Refining a minibinder against a Halomonas CheW-like protein

An arginine stands out on this target, its long, charged side chain sitting just beyond a pair of helical leucines. The target is a CheW-like domain-containing protein from Halomonas, and the binder is a three-helix miniprotein of 64 residues. All structures and outcomes here come from computation, not from measurement.

Target sequence: MQTAGVPMVLFAAGAYRLALEARFVTGMADTPTAHRRVEASALLFQAPCSAPPVYWLTLSDAQGVWQLGVHQPVTLRSLAASELYPLPPLLLARRIHPALCGIAFEPPESRLLLDASKLWMHTHQGPA

Starting binder: SKEELKEILKKNKDKFFDYMVEQGLLTEEEAEYLKKNFEDFIKYDPDFKDFFIEVAKRFLGLIK

Computed backbone of the complex, before any changes:
Amino acid sequence: MQTAGVPMVLFAAGAYRLALEARFVTGMADTPTAHRRVEASALLFQAPCSAPPVYWLTLSDAQGVWQLGVHQPVTLRSLAASELYPLPPLLLARRIHPALCGIAFEPPESRLLLDASKLWMHTHQGPA
Amino acid sequence: SKEELKEILKKNKDKFFDYMVEQGLLTEEEAEYLKKNFEDFIKYDPDFKDFFIEVAKRFLGLIK
Repeated sequence: MQTAGVPMVLFAAGAYRLALEARFVTGMADTPTAHRRVEASALLFQAPCSAPPVYWLTLSDAQGVWQLGVHQPVTLRSLAASELYPLPPLLLARRIHPALCGIAFEPPESRLLLDASKLWMHTHQGPA
Repeated sequence: SKEELKEILKKNKDKFFDYMVEQGLLTEEEAEYLKKNFEDFIKYDPDFKDFFIEVAKRFLGLIK
């Protein structure tokens, strides 16, 4: 393969298209099993989707495992490193959520890139 | 040319920021703030300029 591919989990959060490095995802299930869990649409965009998540991705942090609820389509794909565009400082300062770290371009689509280490840091949107 | 590129960027700034909102990166409020100051950001922030050009080229088809 053109080699420098980065394994990614591609998913939707409502109307939004996202990518997360697969190395941070330790499991995927259609039914949540962890008390620490949140839907990606609510976490990232403050715009809950009425459709239920189709899969729950398992991630971890210093507190242990947690789960991110995501929408279709959900795909595992290797993206070329050259198609991953980090956000410049101006956009890092203005982005809606700190976990948004770049844009992945795979024609004809694009996706927001997520930094898994920053996802749970901002789940204080009221009683969790 | 550098001047020609700047004019293309100014002409298409709304499409770029609409795309940033559509993708979920920026709120409409943040996009409006950035639009109002676009010329300054393009002039003084080369990292933003380069990013804008790549997005406009690769996804929006606004430049070759």

Initially, the binder's second helix lies against target Leu90 and Arg94, its first reaches Ser110, and its third covers Tyr85, Leu91 and Phe105. Each variant edits the best binder so far, called the parent. Edited positions always belong to the binder, and the residues they touch to the target.

The first variant changes glycine 24 to valine, phenylalanine 48 to valine and phenylalanine 59 to lysine. The loop glycine grazes target Tyr16 and Phe45; in the third helix, binder Phe48 rests on Leu90 and Leu91, and Phe59 on Phe105 and Ser110. The variant is predicted to bind far worse. No reliable pose emerges, though removing two aromatic rings from largely nonpolar patches is a plausible cause.

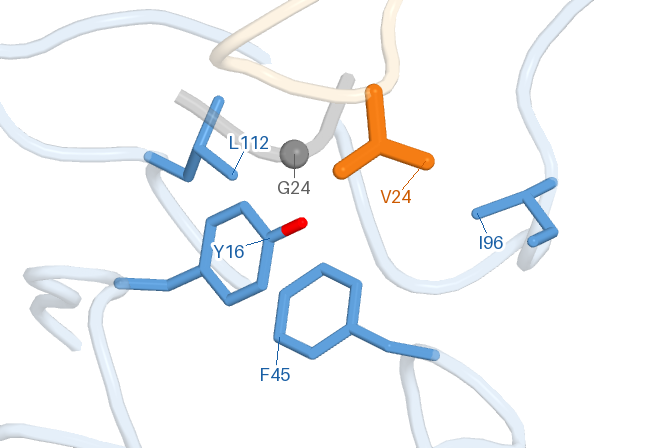
Glycine 24 to valine near target Tyr16, Phe45, Ile96 and Leu112, with the old residue gray, the new one orange and the target blue. The close-ups each come from a single predicted structure, whose polar contacts are dashed; some don't hold up in repeat predictions, and the text doesn't count them.

Next come threonine 27 to tyrosine, arginine 58 to isoleucine and phenylalanine 59 to tyrosine. The loop threonine touches target Ile96. The arginine forms a salt bridge with Glu83 and a hydrogen bond to Tyr85, and shares Phe105 with the phenylalanine. The predicted loss is large, and the binder's placement becomes uncertain. Isoleucine cannot make the arginine's polar bonds, which may contribute.

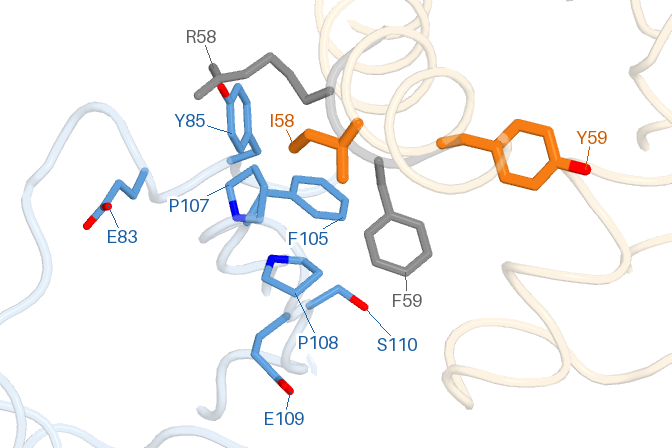
Arginine 58 to isoleucine and phenylalanine 59 to tyrosine, with target Glu83, Tyr85, Phe105 and Ser110.

Another variant combines glutamine 23 to methionine, leucine 26 to lysine and tyrosine 33 to phenylalanine. The glutamine hydrogen-bonds to target Ser110 and the tyrosine to Arg94, while the loop leucine lies against Leu91 and Arg94. These edits are predicted to impair binding severely. Without a dependable pose, one can only suspect the lost hydrogen bonds or the new positive charge beside target Arg94.

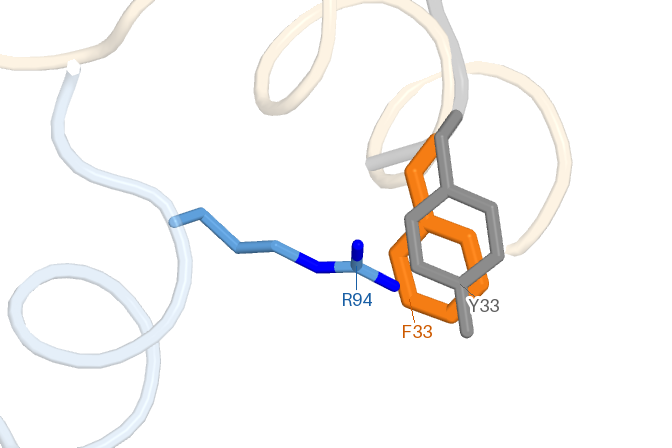
Tyrosine 33 to phenylalanine beside target Arg94, overlaid on the parent's pose.

Leucine 25 to lysine, leucine 26 to glycine and leucine 34 to valine are tried together. Binder Leu25 nestles among target Leu87, Leu100 and Leu112, its backbone hydrogen-bonded to that of Ile96; the other two cover Leu90, Leu91 and Arg94. Predicted binding is far worse, with no trustworthy arrangement of the complex. Burying a charge among leucines while trimming nearby packing is probably costly.

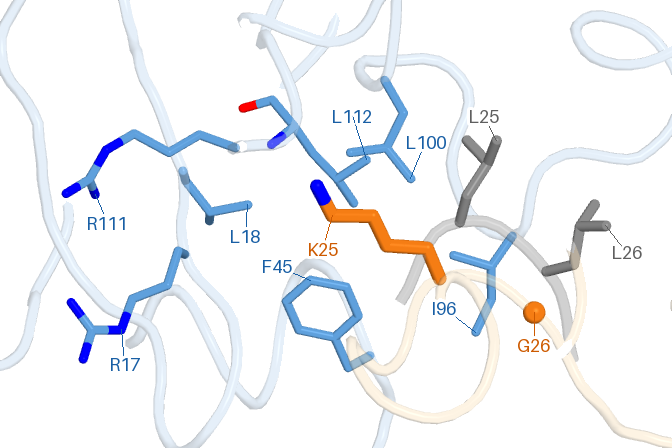
Leucine 25 to lysine and leucine 26 to glycine, overlaid on the parent's pose near target Ile96, Leu100 and Leu112.

The next edits are glutamate 22 to aspartate, glycine 24 to arginine and glutamate 30 to methionine. The first two positions skim target Tyr16, and the third, in the second helix, forms a salt bridge with Arg94. A large predicted loss follows. The new arginine packs against and hydrogen-bonds to target Tyr16 and Phase45's backbone, but target Arg94 loses both the salt bridge and its hydrogen bond from binder Tyr33. Since both replacements of the glycine accompany losses, the loop may need its flexibility or small size.

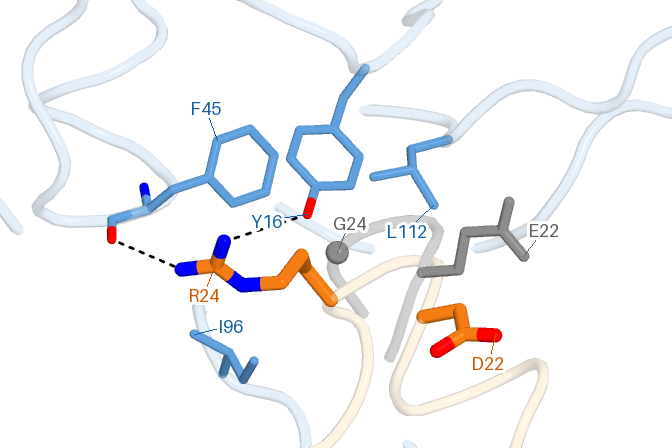
Glycine 24 to arginine and glutamate 22 to aspartate, with target Tyr16, Phe45, Ile96 and Leu112.

Phenylalanine 41 to threonine is paired with arginine 58 to leucine. The second-helix phenylalanine covers target Leu90, and the arginine engages Glu83, Tyr85 and Phe105. This pair is predicted to bind far worse and yields no convincing pose. Losing either the ring or the salt bridge could be responsible.

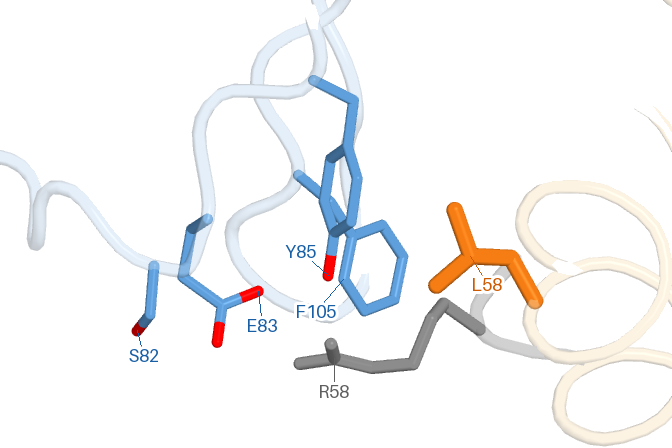
Arginine 58 to leucine, overlaid on the parent's pose beside target Glu83, Tyr85 and Phe105.

Now glutamate 30 to serine accompanies phenylalanine 51 to tryptophan. The glutamate pairs with target Arg94, while the third-helix phenylalanine sits among Pro86, Leu87, Pro88, Leu91 and Ile103. The variant is predicted to bind better and becomes the parent. Tryptophan keeps much of the packing and adds a hydrogen bond to the backbone of target Pro86, a likely benefit of its ring NH. Serine still touches Arg94, so that salt bridge appears dispensable, although neither edit is tested alone.

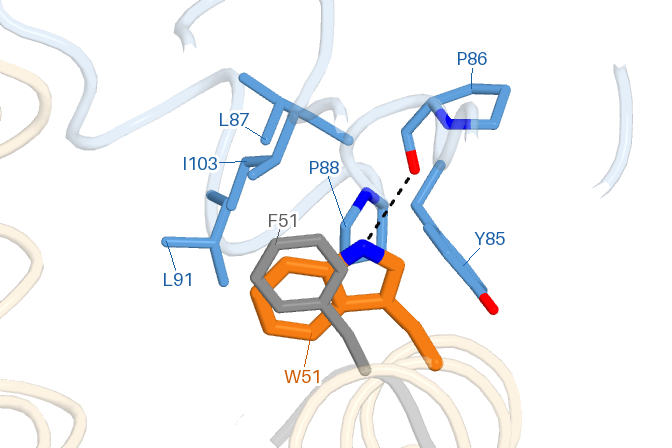
Phenylalanine 51 to tryptophan among target Pro86, Pro88, Leu91 and Ile103.

This parent receives tyrosine 19 to tryptophan, threonine 27 to asparagine and leucine 34 to phenylalanine. The first-helix tyrosine hydrogen-bonds to target Ser110, the threonine touches Ile96, and the leucine meets Leu90. The result is a predicted gain, and all three edits carry forward. Tryptophan lies against target Phe105 and Ser110, phenylalanine spans Leu90, Leu91 and Arg94, and asparagine only brushes Ile96. Broader aromatic packing may outweigh the tyrosine's lost hydrogen bonds, especially as binder Gln23 regains one to Ser110.

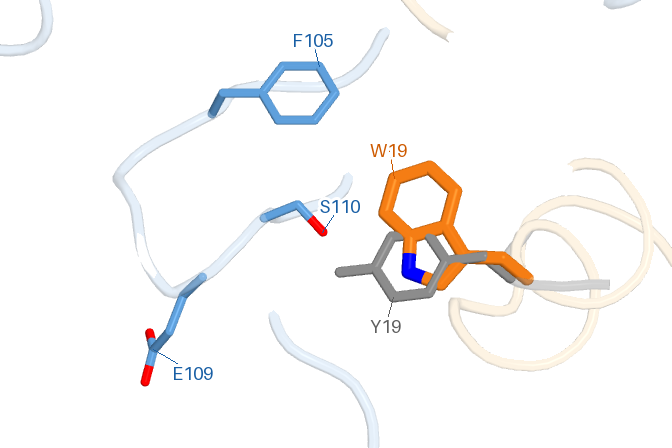
Tyrosine 19 to tryptophan beside target Phe105, Glu109 and Ser110.

Glutamine 23 to arginine and leucine 62 to phenylalanine follow. The glutamine hydrogen-bonds to target Ser110 and touches Leu112; the leucine, late in the third helix, meets Phe105 and Pro108. The edits are predicted to impair binding. Arginine bonds to the backbone of Ser110 but leaves Leu112, while phenylalanine trades Pro108 for Glu109 and Ser110. Giving up those nonpolar contacts may explain the loss.

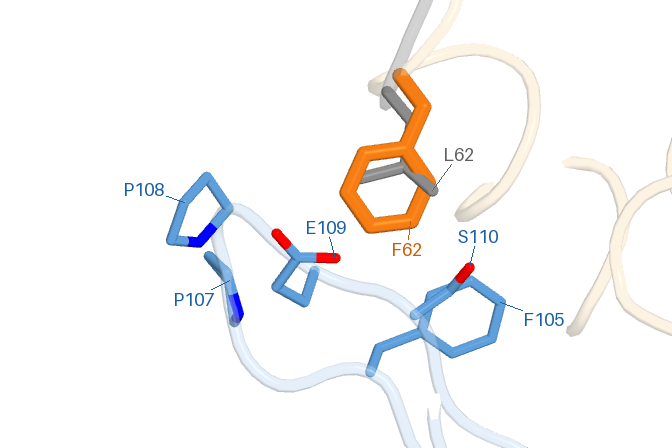
Leucine 62 to phenylalanine near target Phe105, Pro108, Glu109 and Ser110.

The next variant carries lysine 6 to leucine, methionine 20 to leucine and glycine 61 to aspartate. Only the first-helix methionine has a steady partner, target Ile103. This design is predicted to bind better and takes over as parent. Binder Leu20 merely grazes Leu91 and Ile103, and the other two still lack lasting contacts, so the interface does not explain the gain. An effect on the binder's own helices is possible.

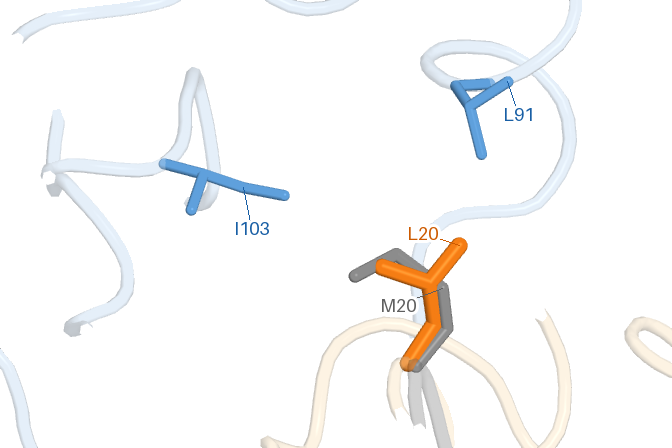
Methionine 20 to leucine near target Leu91 and Ile103.

Consider glutamate 22 to aspartate, phenylalanine 34 to isoleucine and leucine 62 to valine. The glutamate skims target Tyr16, the phenylalanine spans Leu90, Leu91 and Arg94, and the leucine meets Phe105 and Pro107 through Glu109. Predicted binding is about the same, and the parent stays. Isoleucine keeps only Leu90, and valine keeps Phe105 and Pro108, suggesting that smaller nonpolar residues can suffice at both positions.

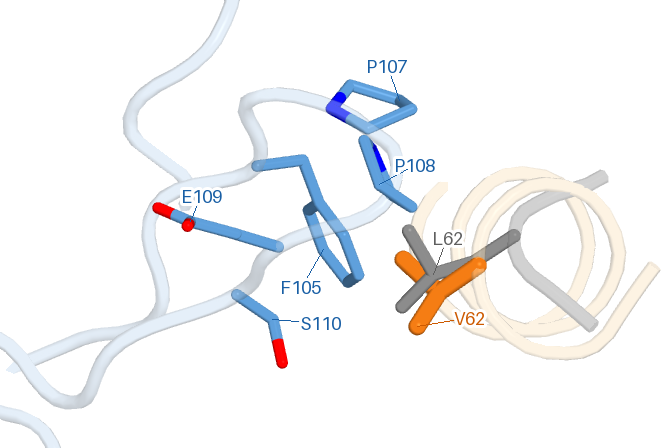
Leucine 62 to valine beside target Phe105, Pro107, Pro108 and Glu109.

In the third helix, glutamate 54 to glutamine joins arginine 58 to lysine. Both old residues lean on target Tyr85, and the arginine also hydrogen-bonds to it and pairs with Glu83. There is little predicted change, so neither edit is kept. Glutamine hardly reaches Tyr85; lysine loses the hydrogen bond but retains the salt bridge and the packing on Tyr85 and Phe105. Set beside the isoleucine and leucine variants, this suggests that positive charge matters at position 58.

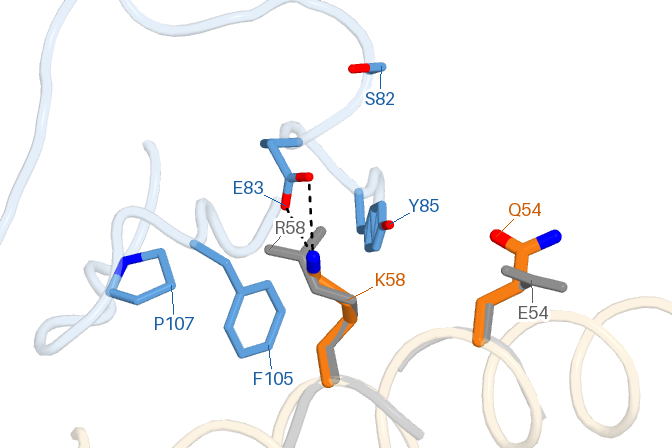
Arginine 58 to lysine and glutamate 54 to glutamine, with target Glu83, Tyr85 and Phe105.

Glutamine 23 to leucine and phenylalanine 34 to tyrosine alter the contacts with target Ser110 and Leu112 on one side, and Leu90, Leu91 and Arg94 on the other. The variant is predicted to bind about as well as the parent, which remains. Leucine gives up the Ser110 hydrogen bond and reaches Ile103, while tyrosine bonds to the backbone of Leu90. Packing lost elsewhere, including that of binder Phe48 on Leu91, may offset these additions.

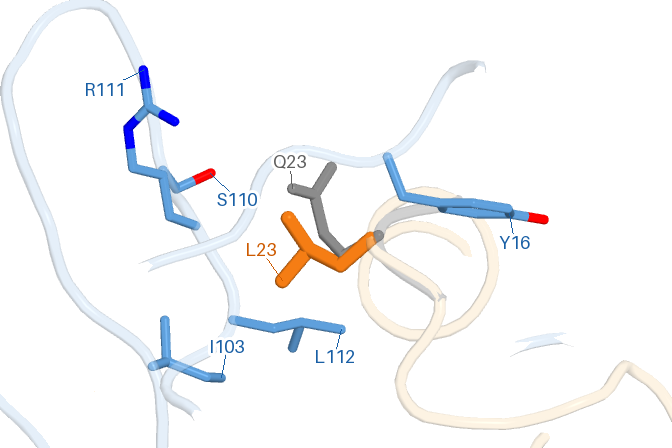
Glutamine 23 to leucine among target Ile103, Ser110 and Leu112.

Next are leucine 20 to threonine, phenylalanine 48 to leucine and glutamate 54 to lysine. The leucine grazes target Leu91 and Ile103, the phenylalanine covers Leu90 and Leu91, and the glutamate touches Tyr85. Together they are predicted to impair binding greatly. Threonine makes no steady contact, lysine stays on Tyr85, and binder Leu48 trades Leu90 for Pro88. Incomplete cover of the target's leucine pair is one likely cause.

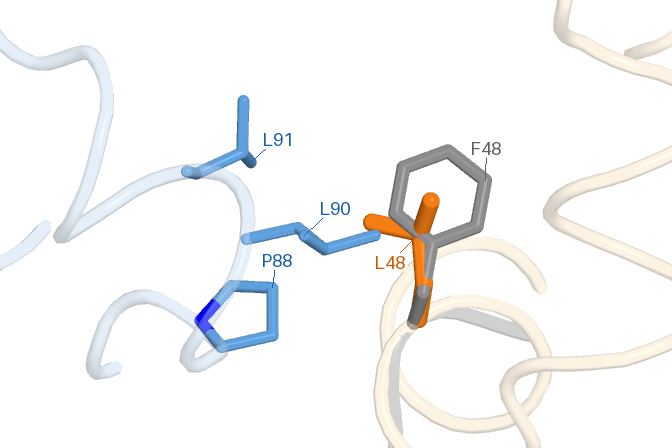
Phenylalanine 48 to leucine beside target Pro88, Leu90 and Leu91.

Glutamine 23 to methionine returns, now with glutamate 54 to phenylalanine. The glutamine contacts target Ser110 and Leu112, and the glutamate Tyr85. Predicted binding is essentially level, and the parent is retained. Methionine lies along Ser110, Arg111 and Leu112, and phenylalanine rests on Tyr85, which loses its hydrogen bond from binder Arg58. This tolerance hints that the earlier loss with methionine 23 came from its companion edits, though the parent differed.

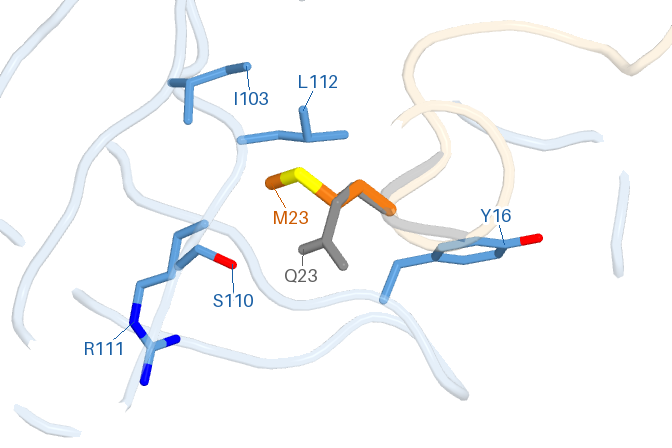
Glutamine 23 to methionine near target Ser110, Arg111 and Leu112.

Another pair is leucine 20 to valine and aspartate 45 to histidine. The leucine lightly touches target Leu91 and Ile103, and the loop aspartate rests against Leu90. The prediction is about even, leaving the parent in place. Valine has no lasting contact, histidine keeps Leu90, and binder Asp47 picks up Pro88 and Pro89. Neither edited position seems to supply a decisive contact.

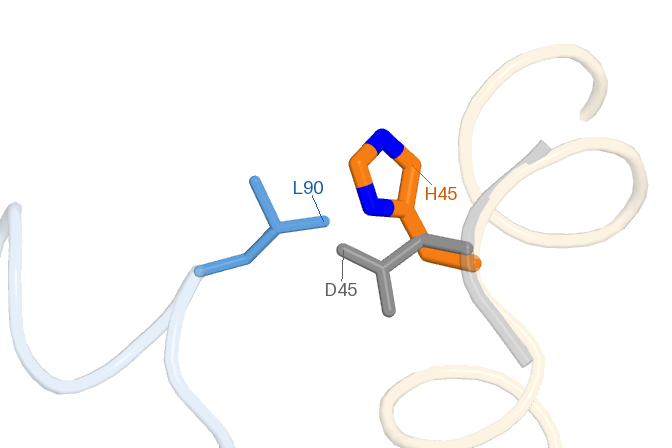
Aspartate 45 to histidine beside target Leu90.

Asparagine 27 to tyrosine, serine 30 to threonine and phenylalanine 48 to valine come together. In the parent, the asparagine brushes target Ile96, the serine hydrogen-bonds to Arg94, and the phenylalanine covers Leu90 and Leu91. The variant is predicted to bind far worse. Tyrosine settles on Ile96, but threonine lacks the hydrogen bond, valine trades Leu91 for Pro88, and binder Leu26 loses Leu91 and Arg94. Every variant that shrinks binder Phe48 shows a large predicted loss, which implicates the ring without isolating it.

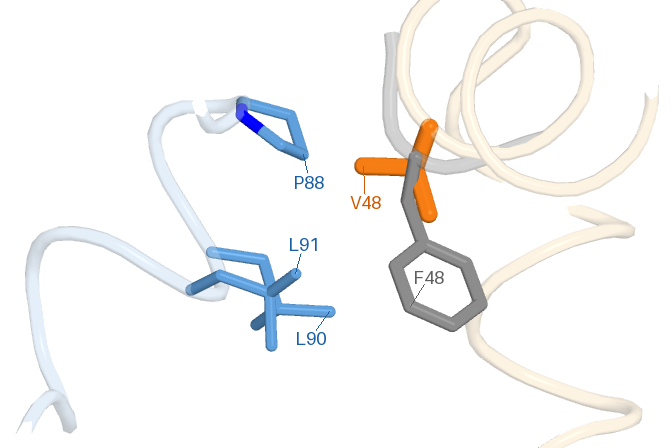
Phenylalanine 48 to valine beside target Pro88, Leu90 and Leu91.

A further variant makes tryptophan 19 to histidine, leucine 26 to tyrosine and leucine 62 to histidine. The tryptophan covers target Ile103, Phe105 and Ser110, binder Leu26 touches Leu91 and Arg94, and binder Leu62 meets Phe105 and Pro107 through Glu109. The outcome is a predicted loss. Tyrosine adds a hydrogen bond to the backbone of Leu91 and reaches Arg95, but both histidines make only glancing contact. Losing nonpolar cover around target Phe105 probably outweighs those additions.

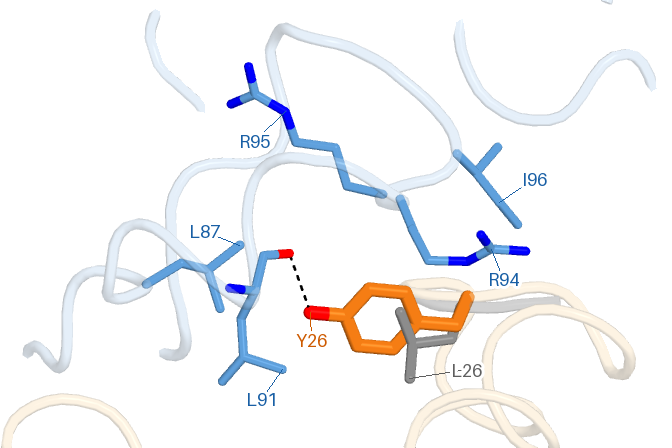
Leucine 26 to tyrosine near target Leu91, Arg94 and Arg95.

The best design overall is the parent formed by the tenth variant. It differs from the start by carrying Leu6, Trp19, Leu20, Asn27, Ser30, Phe34, Trp51 and Asp61, and is predicted to bind far better, with a confidently modelled interface.

Final binder: SKEELLEILKKNKDKFFDWLVEQGLLNEESAEYFKKNFEDFIKYDPDFKDWFIEVAKRFLDLIK

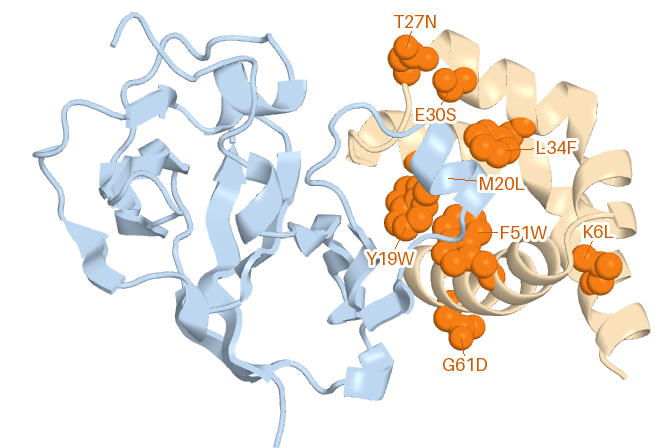
The whole final complex, with the target pale blue, the binder pale orange and side chains that differ from the start as orange spheres.

Because edits come in groups, the lessons for single positions are inferences. The predictions favor broad nonpolar cover of target Leu90 and Leu91, supplied by binder Phe48, Leu26, Phe41 and a sizeable hydrophobic or aromatic residue at 34. They favor binder Trp51, which combines packing with a hydrogen bond to the backbone of target Pro86, and a loop that keeps Gly24 and tucks Leu25 among the target's leucines. Around target Phe105, they favor binder Trp19, an aliphatic residue at 62, and arginine or lysine at 58 to pair with target Glu83.

Binder positions 23 and 45 accept some variety, and serine at 30 can serve target Arg94 without a salt bridge. The predictions argue against shrinking binder Phe48, removing the charge at 58, putting positive residues at 24 through 26, or replacing the nonpolar cover of target Phe105 with polar side chains.